Engineer: The target is a DUF2867 domain-containing protein from Actinomycetes, possibly just one domain of it: MEGGYDYADAFEVEVAESDSRVAEQFMRDALERSAPALRSLVLLVHRHVLRFRLGPLAAPDHVLGWRILTSEPDVVQLEAQGPIGRGVLVLRRVTPARGVLSTFVFFRHPVAPVIWTIVGPAHRRVAPYLMERTVSR

The starting minibinder is: SILELEEELKKKGKVYYEVDNPKEKKIYEKVYDKLAKAYNKSTDEEEKKELQELMELVLIFLVIFDNFDKIVSQ

Analyst: Every structure and outcome here is a computed prediction, with no binding measurements behind it.

Engineer: Do the binder replacements L9→K and V58→A improve binding, or are they a liability?

Analyst: They're a large predicted liability. In helix 1, L9 rests against the target's A8, D9 and F104, whereas lysine finds no steady partner. Position 58, in helix 3, still reaches target I118 as alanine. The pose shifts, and binder E6 loses its salt bridge to target R92. Putting a charge on a partly nonpolar surface is the likelier cause, though the replacements aren't separated.

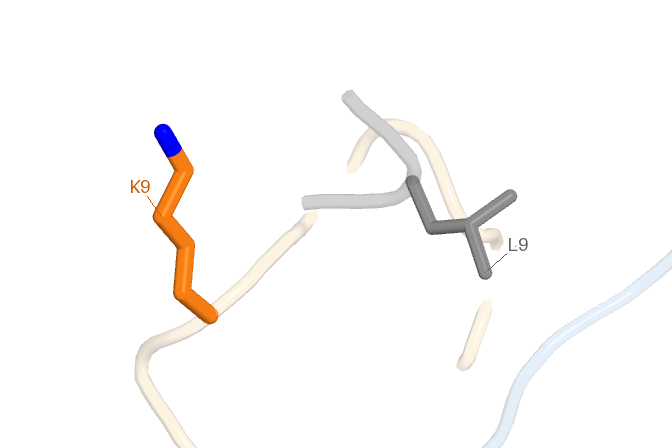
L9→K, with the old binder laid onto the new pose, shows the old side chain in gray and the new in orange, with no target residue (otherwise blue) near enough to draw. Only one of the repeated predictions is pictured each time, with dashes for its possible hydrogen bonds; the text counts only contacts that most of the models share.

Engineer: Which way does binding move with L5→I, Y17→T and V72→P?

Analyst: Sharply downward in the prediction, with no reliable pose. In the baseline, helix 1's L5 meets target E2, Y5 and F104, loop residue Y17 hydrogen-bonds to target E12, and helix 3's V72 touches target Y129. Proline could distort the helix end, and isoleucine's branching could fit poorly, but neither can be singled out.

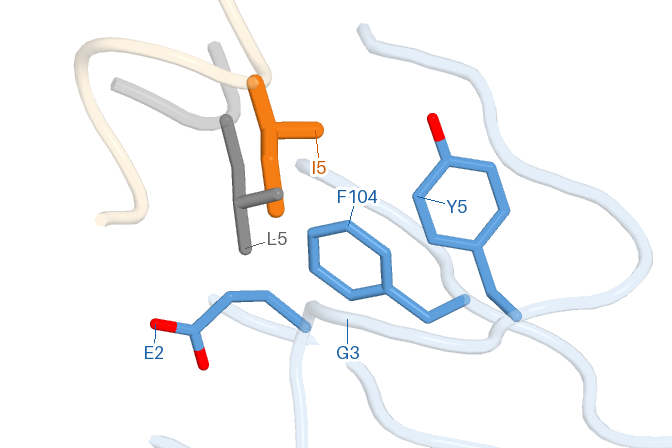
L5→I is shown with target E2, G3, Y5 and F104.

Engineer: Do I2→F, L9→K and L57→F compromise binding relative to the baseline?

Analyst: Yes, severely, according to the model, which cannot place this variant with confidence. In the baseline, I2 in helix 1 touches target V90, and L57 in helix 3 lies against target V49 and I118. The recurrence of L9→K casts suspicion on it, although either added ring might also contribute.

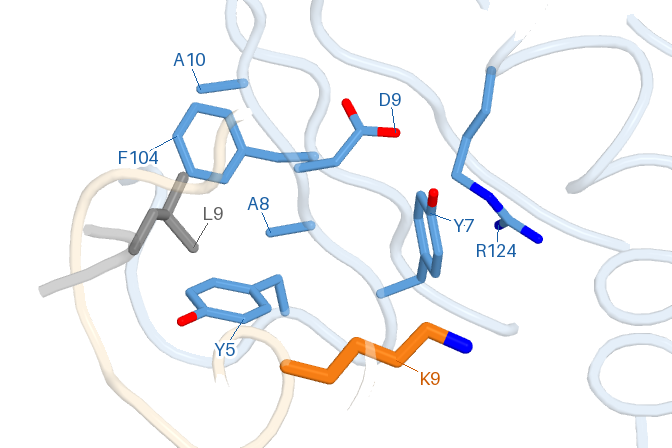
L9→K, with the variant laid onto the baseline's pose, is shown near target A8, D9 and F104.

Engineer: Is L3→E a help or a liability?

Analyst: Neither; it's predicted to be neutral. This helix 1 leucine leans on target R92, and glutamate keeps that contact while adding a salt bridge. The cost of pulling charges from water may cancel the gain. The baseline stays.

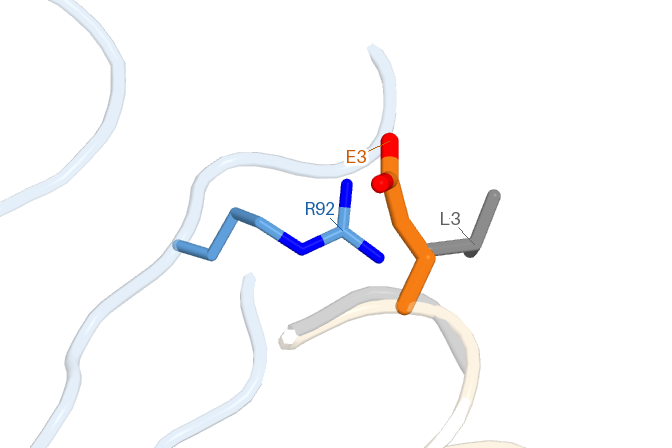
L3→E is shown with target R92.

Engineer: What direction does binding take with L5→K, L9→V and K14→E?

Analyst: Downward: predicted binding deteriorates. Of their target partners, position 5 keeps only F104, while the shorter valine at 9 keeps A8 and D9 but loses F104. Loop position 14 loses its backbone hydrogen bond to target A10. Glutamate has the same backbone, so that suggests a local displacement, with the blame unresolved.

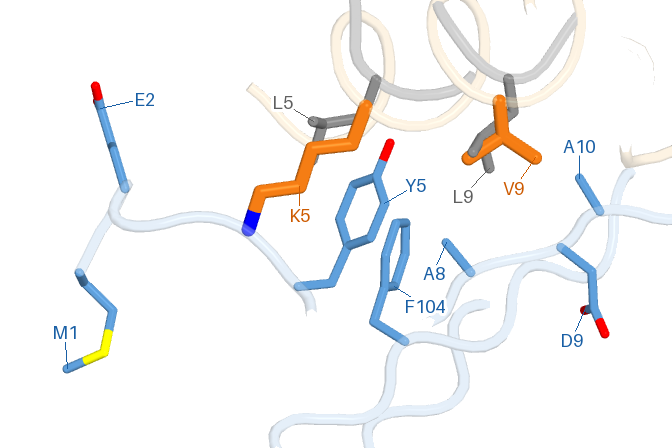
L9→V and L5→K are shown with target E2, Y5, A8, D9 and F104.

Engineer: Does Y17→S compromise binding?

Analyst: No, it's a predicted improvement and becomes the baseline. Serine gives up the tyrosine's hydrogen bond and only grazes target E12. Nearby, binder V19 gains target F11 and binder N21 gains target R125, though binder D69 loses its salt bridge to R125. A smaller residue may let the loop settle differently; its own contacts don't explain the gain.

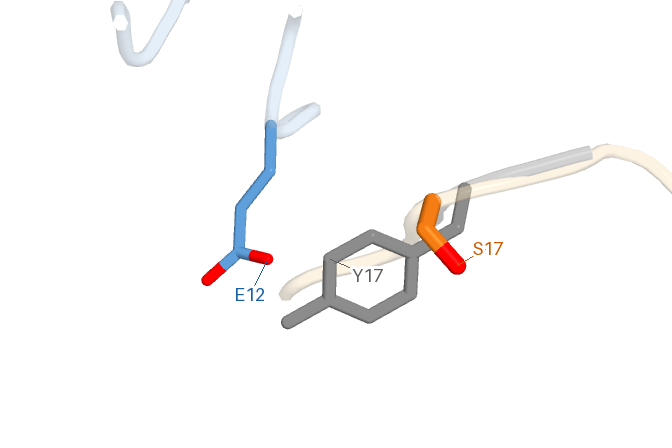
Y17→S is shown with target E12.

Engineer: Does L54→Y improve binding or detract from it?

Analyst: Neither, in the model. This helix 3 position keeps target V114, and the ring extends to V111, while binder K12 loses its hydrogen bond to target Y5. There seems to be room for bulk but little reward, so leucine stays.

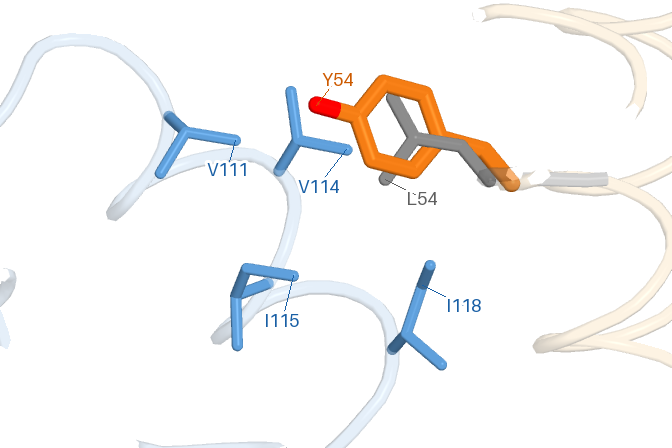
L54→Y is shown with target V111, V114, I115 and I118.

Engineer: Where does binding go with E24→L, F65→M and F68→Q?

Analyst: Steeply downward by prediction, leaving no trustworthy pose. In the baseline, helix 2's E24 forms a salt bridge with target R124. In helix 3, F65 covers target P121 and R125, and F68 covers R125, V126 and Y129. Removing a charge pair and both rings together probably strips too much from this target helix.

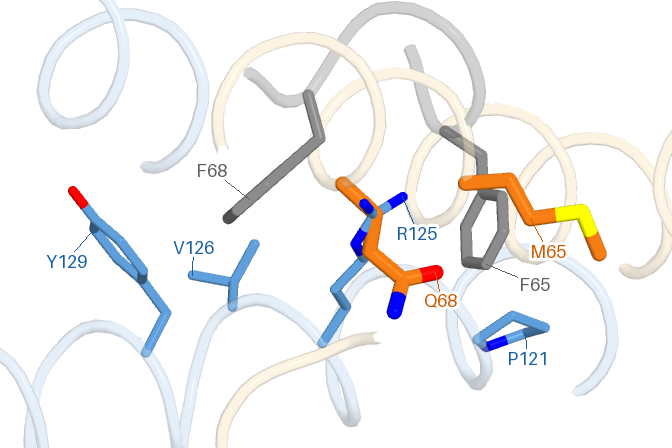
F68→Q and F65→M, with the variant laid onto the baseline's pose, are shown near target P121, R125, V126 and Y129.

Engineer: Do L3→Y and K12→D set binding back?

Analyst: No, predicted binding matches the baseline, which stays. Both sit in helix 1. Tyrosine only brushes target R92, and aspartate hydrogen-bonds to target Y5 as lysine does. Since a tyrosine hydroxyl can donate or accept, it can plausibly suit either charge.

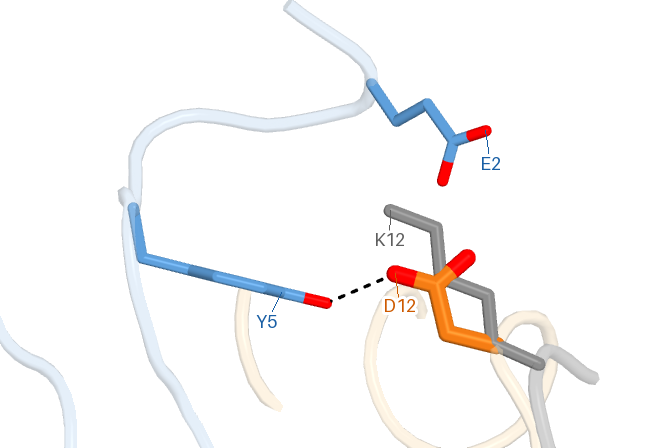
K12→D is shown with target E2 and Y5.

Engineer: Are I2→F, L3→E and K48→R an asset or a liability?

Analyst: An asset: predicted binding improves, and all three carry forward. Isoleucine at 2 touches target Q77 and V90, while phenylalanine spreads over E2, V88, V90, F104 and F106. Binder E3 hardly reaches target R92, and helix 3's position 48 has no steady contact either way. With L3→E neutral earlier, a ring covering the nonpolar strand surface is the likeliest explanation, though it isn't isolated.

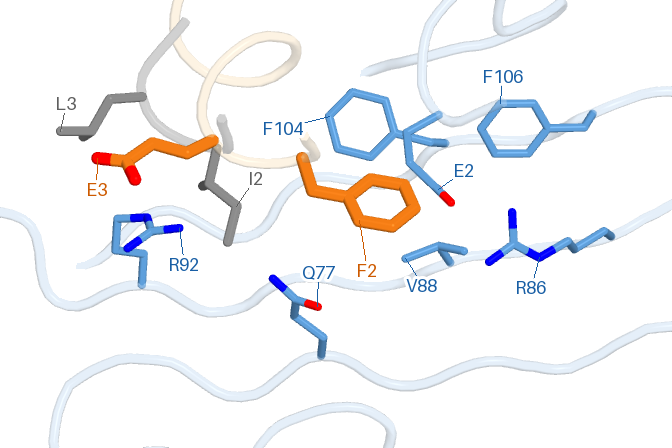
I2→F and L3→E are shown with target E2, Q77, V88, R92, F104 and F106.

Engineer: Which direction does N21→A send binding?

Analyst: Downward, the model says. This loop asparagine lies against target R125, which alanine scarcely reaches, and binder V19 trades target F11 for R125. The asparagine may help hold the loop's shape, and it stays.

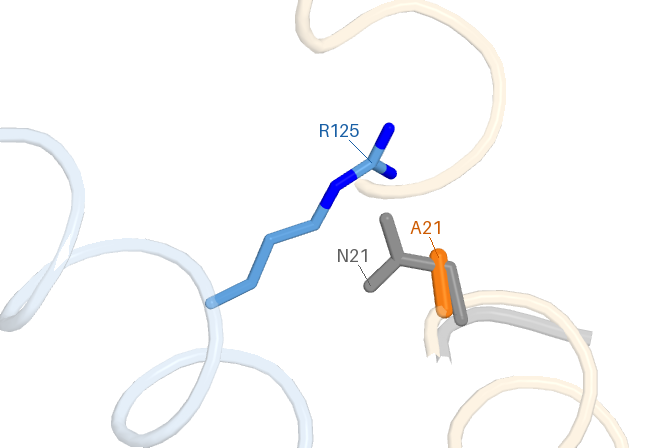
N21→A is shown with target R125.

Engineer: Do V15→Y and Y28→N compromise binding?

Analyst: No, they're a predicted improvement, and both join the baseline. In the loop, tyrosine keeps valine's contacts with target A10, E12 and V100 and adds a hydrogen bond to E12. In helix 2, asparagine retains target P121 and the hydrogen bond to I118's backbone, but loses the bond to A122 and the packing against I118. Binder F2 also moves toward target V75 and Q77. The tyrosine's hydroxyl may be what helps, but the credit can't be divided.

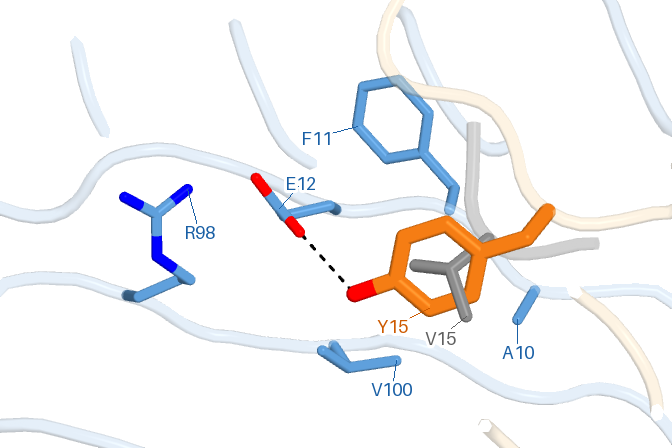
V15→Y is shown with target A10, E12 and V100.

Engineer: Do S17→N, D20→Y and F65→M help or hurt?

Analyst: They hurt predicted binding. Position 17 remains marginal to the interface, and methionine keeps phenylalanine's target partners P121, A122 and R125. At loop position 20, tyrosine still touches target R125 but cannot form aspartate's salt bridge. That is the clearest loss, although methionine may also cover the surface less well than a flat ring.

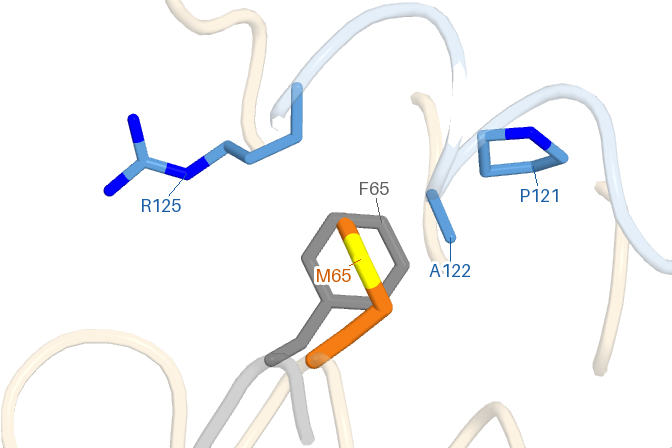
F65→M is shown with target P121, A122 and R125.

Engineer: Does binding move up or down with E3→M and L54→N?

Analyst: No directional change is predicted, so the baseline holds. Methionine gives up the salt bridge that E3 now makes with target R92, and asparagine loses target V114 but keeps I118. Given the earlier variants, both positions look tolerant.

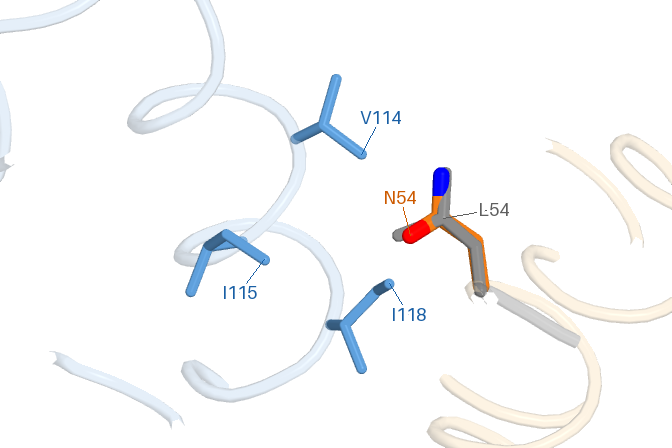
L54→N is shown with target V114, I115 and I118.

Engineer: Do F2→E and S17→Y cost any binding?

Analyst: Yes, the predicted loss is large. The binder's F2 lies across target V75, Q77, V90 and R92. Glutamate drops V75 but gains a hydrogen bond to Q77 and a salt bridge with R92, while tyrosine at 17 only skims target F11 and E12. Polar bonds may be poor compensation for nonpolar cover, but restoring Y17 also undoes an earlier gain, so both may contribute.

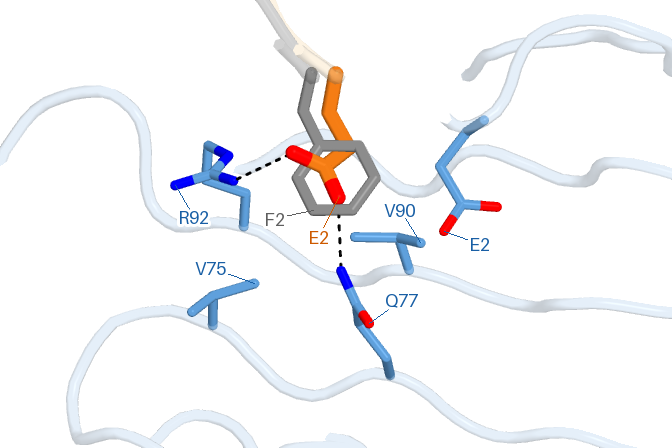
F2→E is shown with target E2, V75, Q77, V90 and R92.

Engineer: Are E18→K, E24→D and N28→L a benefit or a liability?

Analyst: A liability, as modelled. Loop position 18 loses its faint contact with target F11 and P128, and aspartate preserves the salt bridge to target R124. Leucine rests on target I118 and P121 but cannot hydrogen-bond to I118's backbone, as both tyrosine and asparagine do. That missing bond is a plausible cause, though unproven.

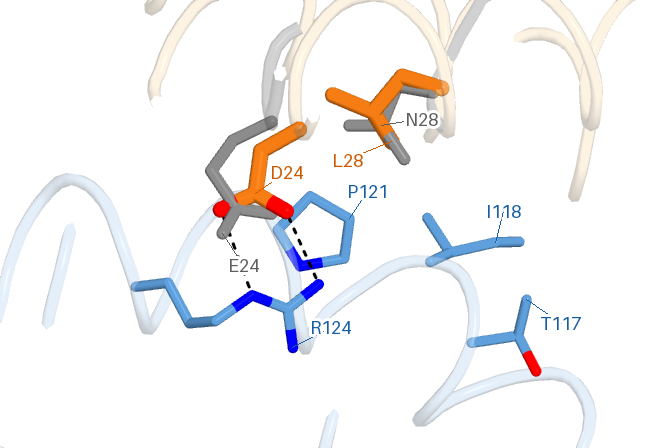
E24→D and N28→L are shown with target T117, I118, P121 and R124.

Engineer: And which way does S17→T move binding?

Analyst: Neither way, in the prediction, so serine stays. Threonine sits more closely against target E12 without benefit. Small hydroxyl side chains seem interchangeable here, which suggests threonine wasn't the problem in the earlier variant with L5→I and V72→P.

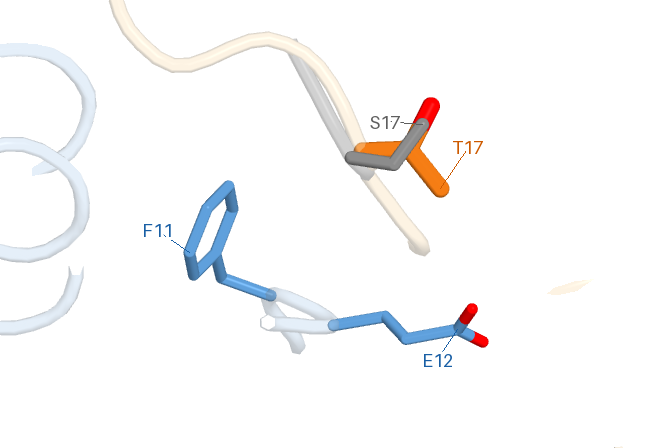
S17→T is shown with target F11 and E12.

Engineer: Which design is best overall?

Analyst: The one carrying I2→F, L3→E, V15→Y, Y17→S, Y28→N and K48→R. Its predicted binding is far better than the start's, with a confidently modelled interface: SFEELEEELKKKGKYYSEVDNPKEKKINEKVYDKLAKAYNKSTDEEERKELQELMELVLIFLVIFDNFDKIVSQ

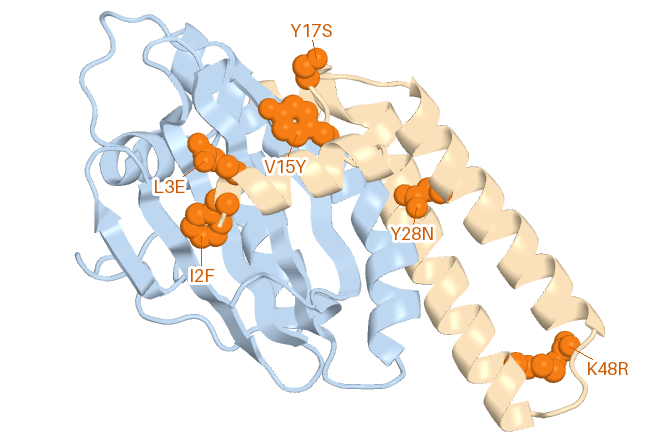
The final complex shows the target in pale blue, the binder in pale orange and the side chains that differ from the start as orange spheres.

Engineer: What does this target want from a binder?

Analyst: On the target's strand face, the predictions favor nonpolar cover from helix 1: phenylalanine at 2 and leucines at 5 and 9, with E6 pairing with target R92. The binder's loop forms backbone hydrogen bonds to target A10 and E12, and does best with tyrosine at 15, serine or threonine at 17, and asparagine at 21.

Along the target's helices, they favor acidic residues at binder positions 20 and 24, facing R125 and R124, and a hydrogen-bond donor at 28 for I118's backbone. Helix 3 supplies nonpolar packing through L57, V58, F61, I64, F65, F68, I71 and V72, none tested alone. Positions 3, 12 and 54 tolerate varied chemistry.

The predictions argue against charges at 2, 5 or 9, tyrosine at 17, proline at 72, and removing the acids or rings that face the target's R124 to Y129 stretch. Most of those warnings come from combined replacements, so the individual causes remain inferences.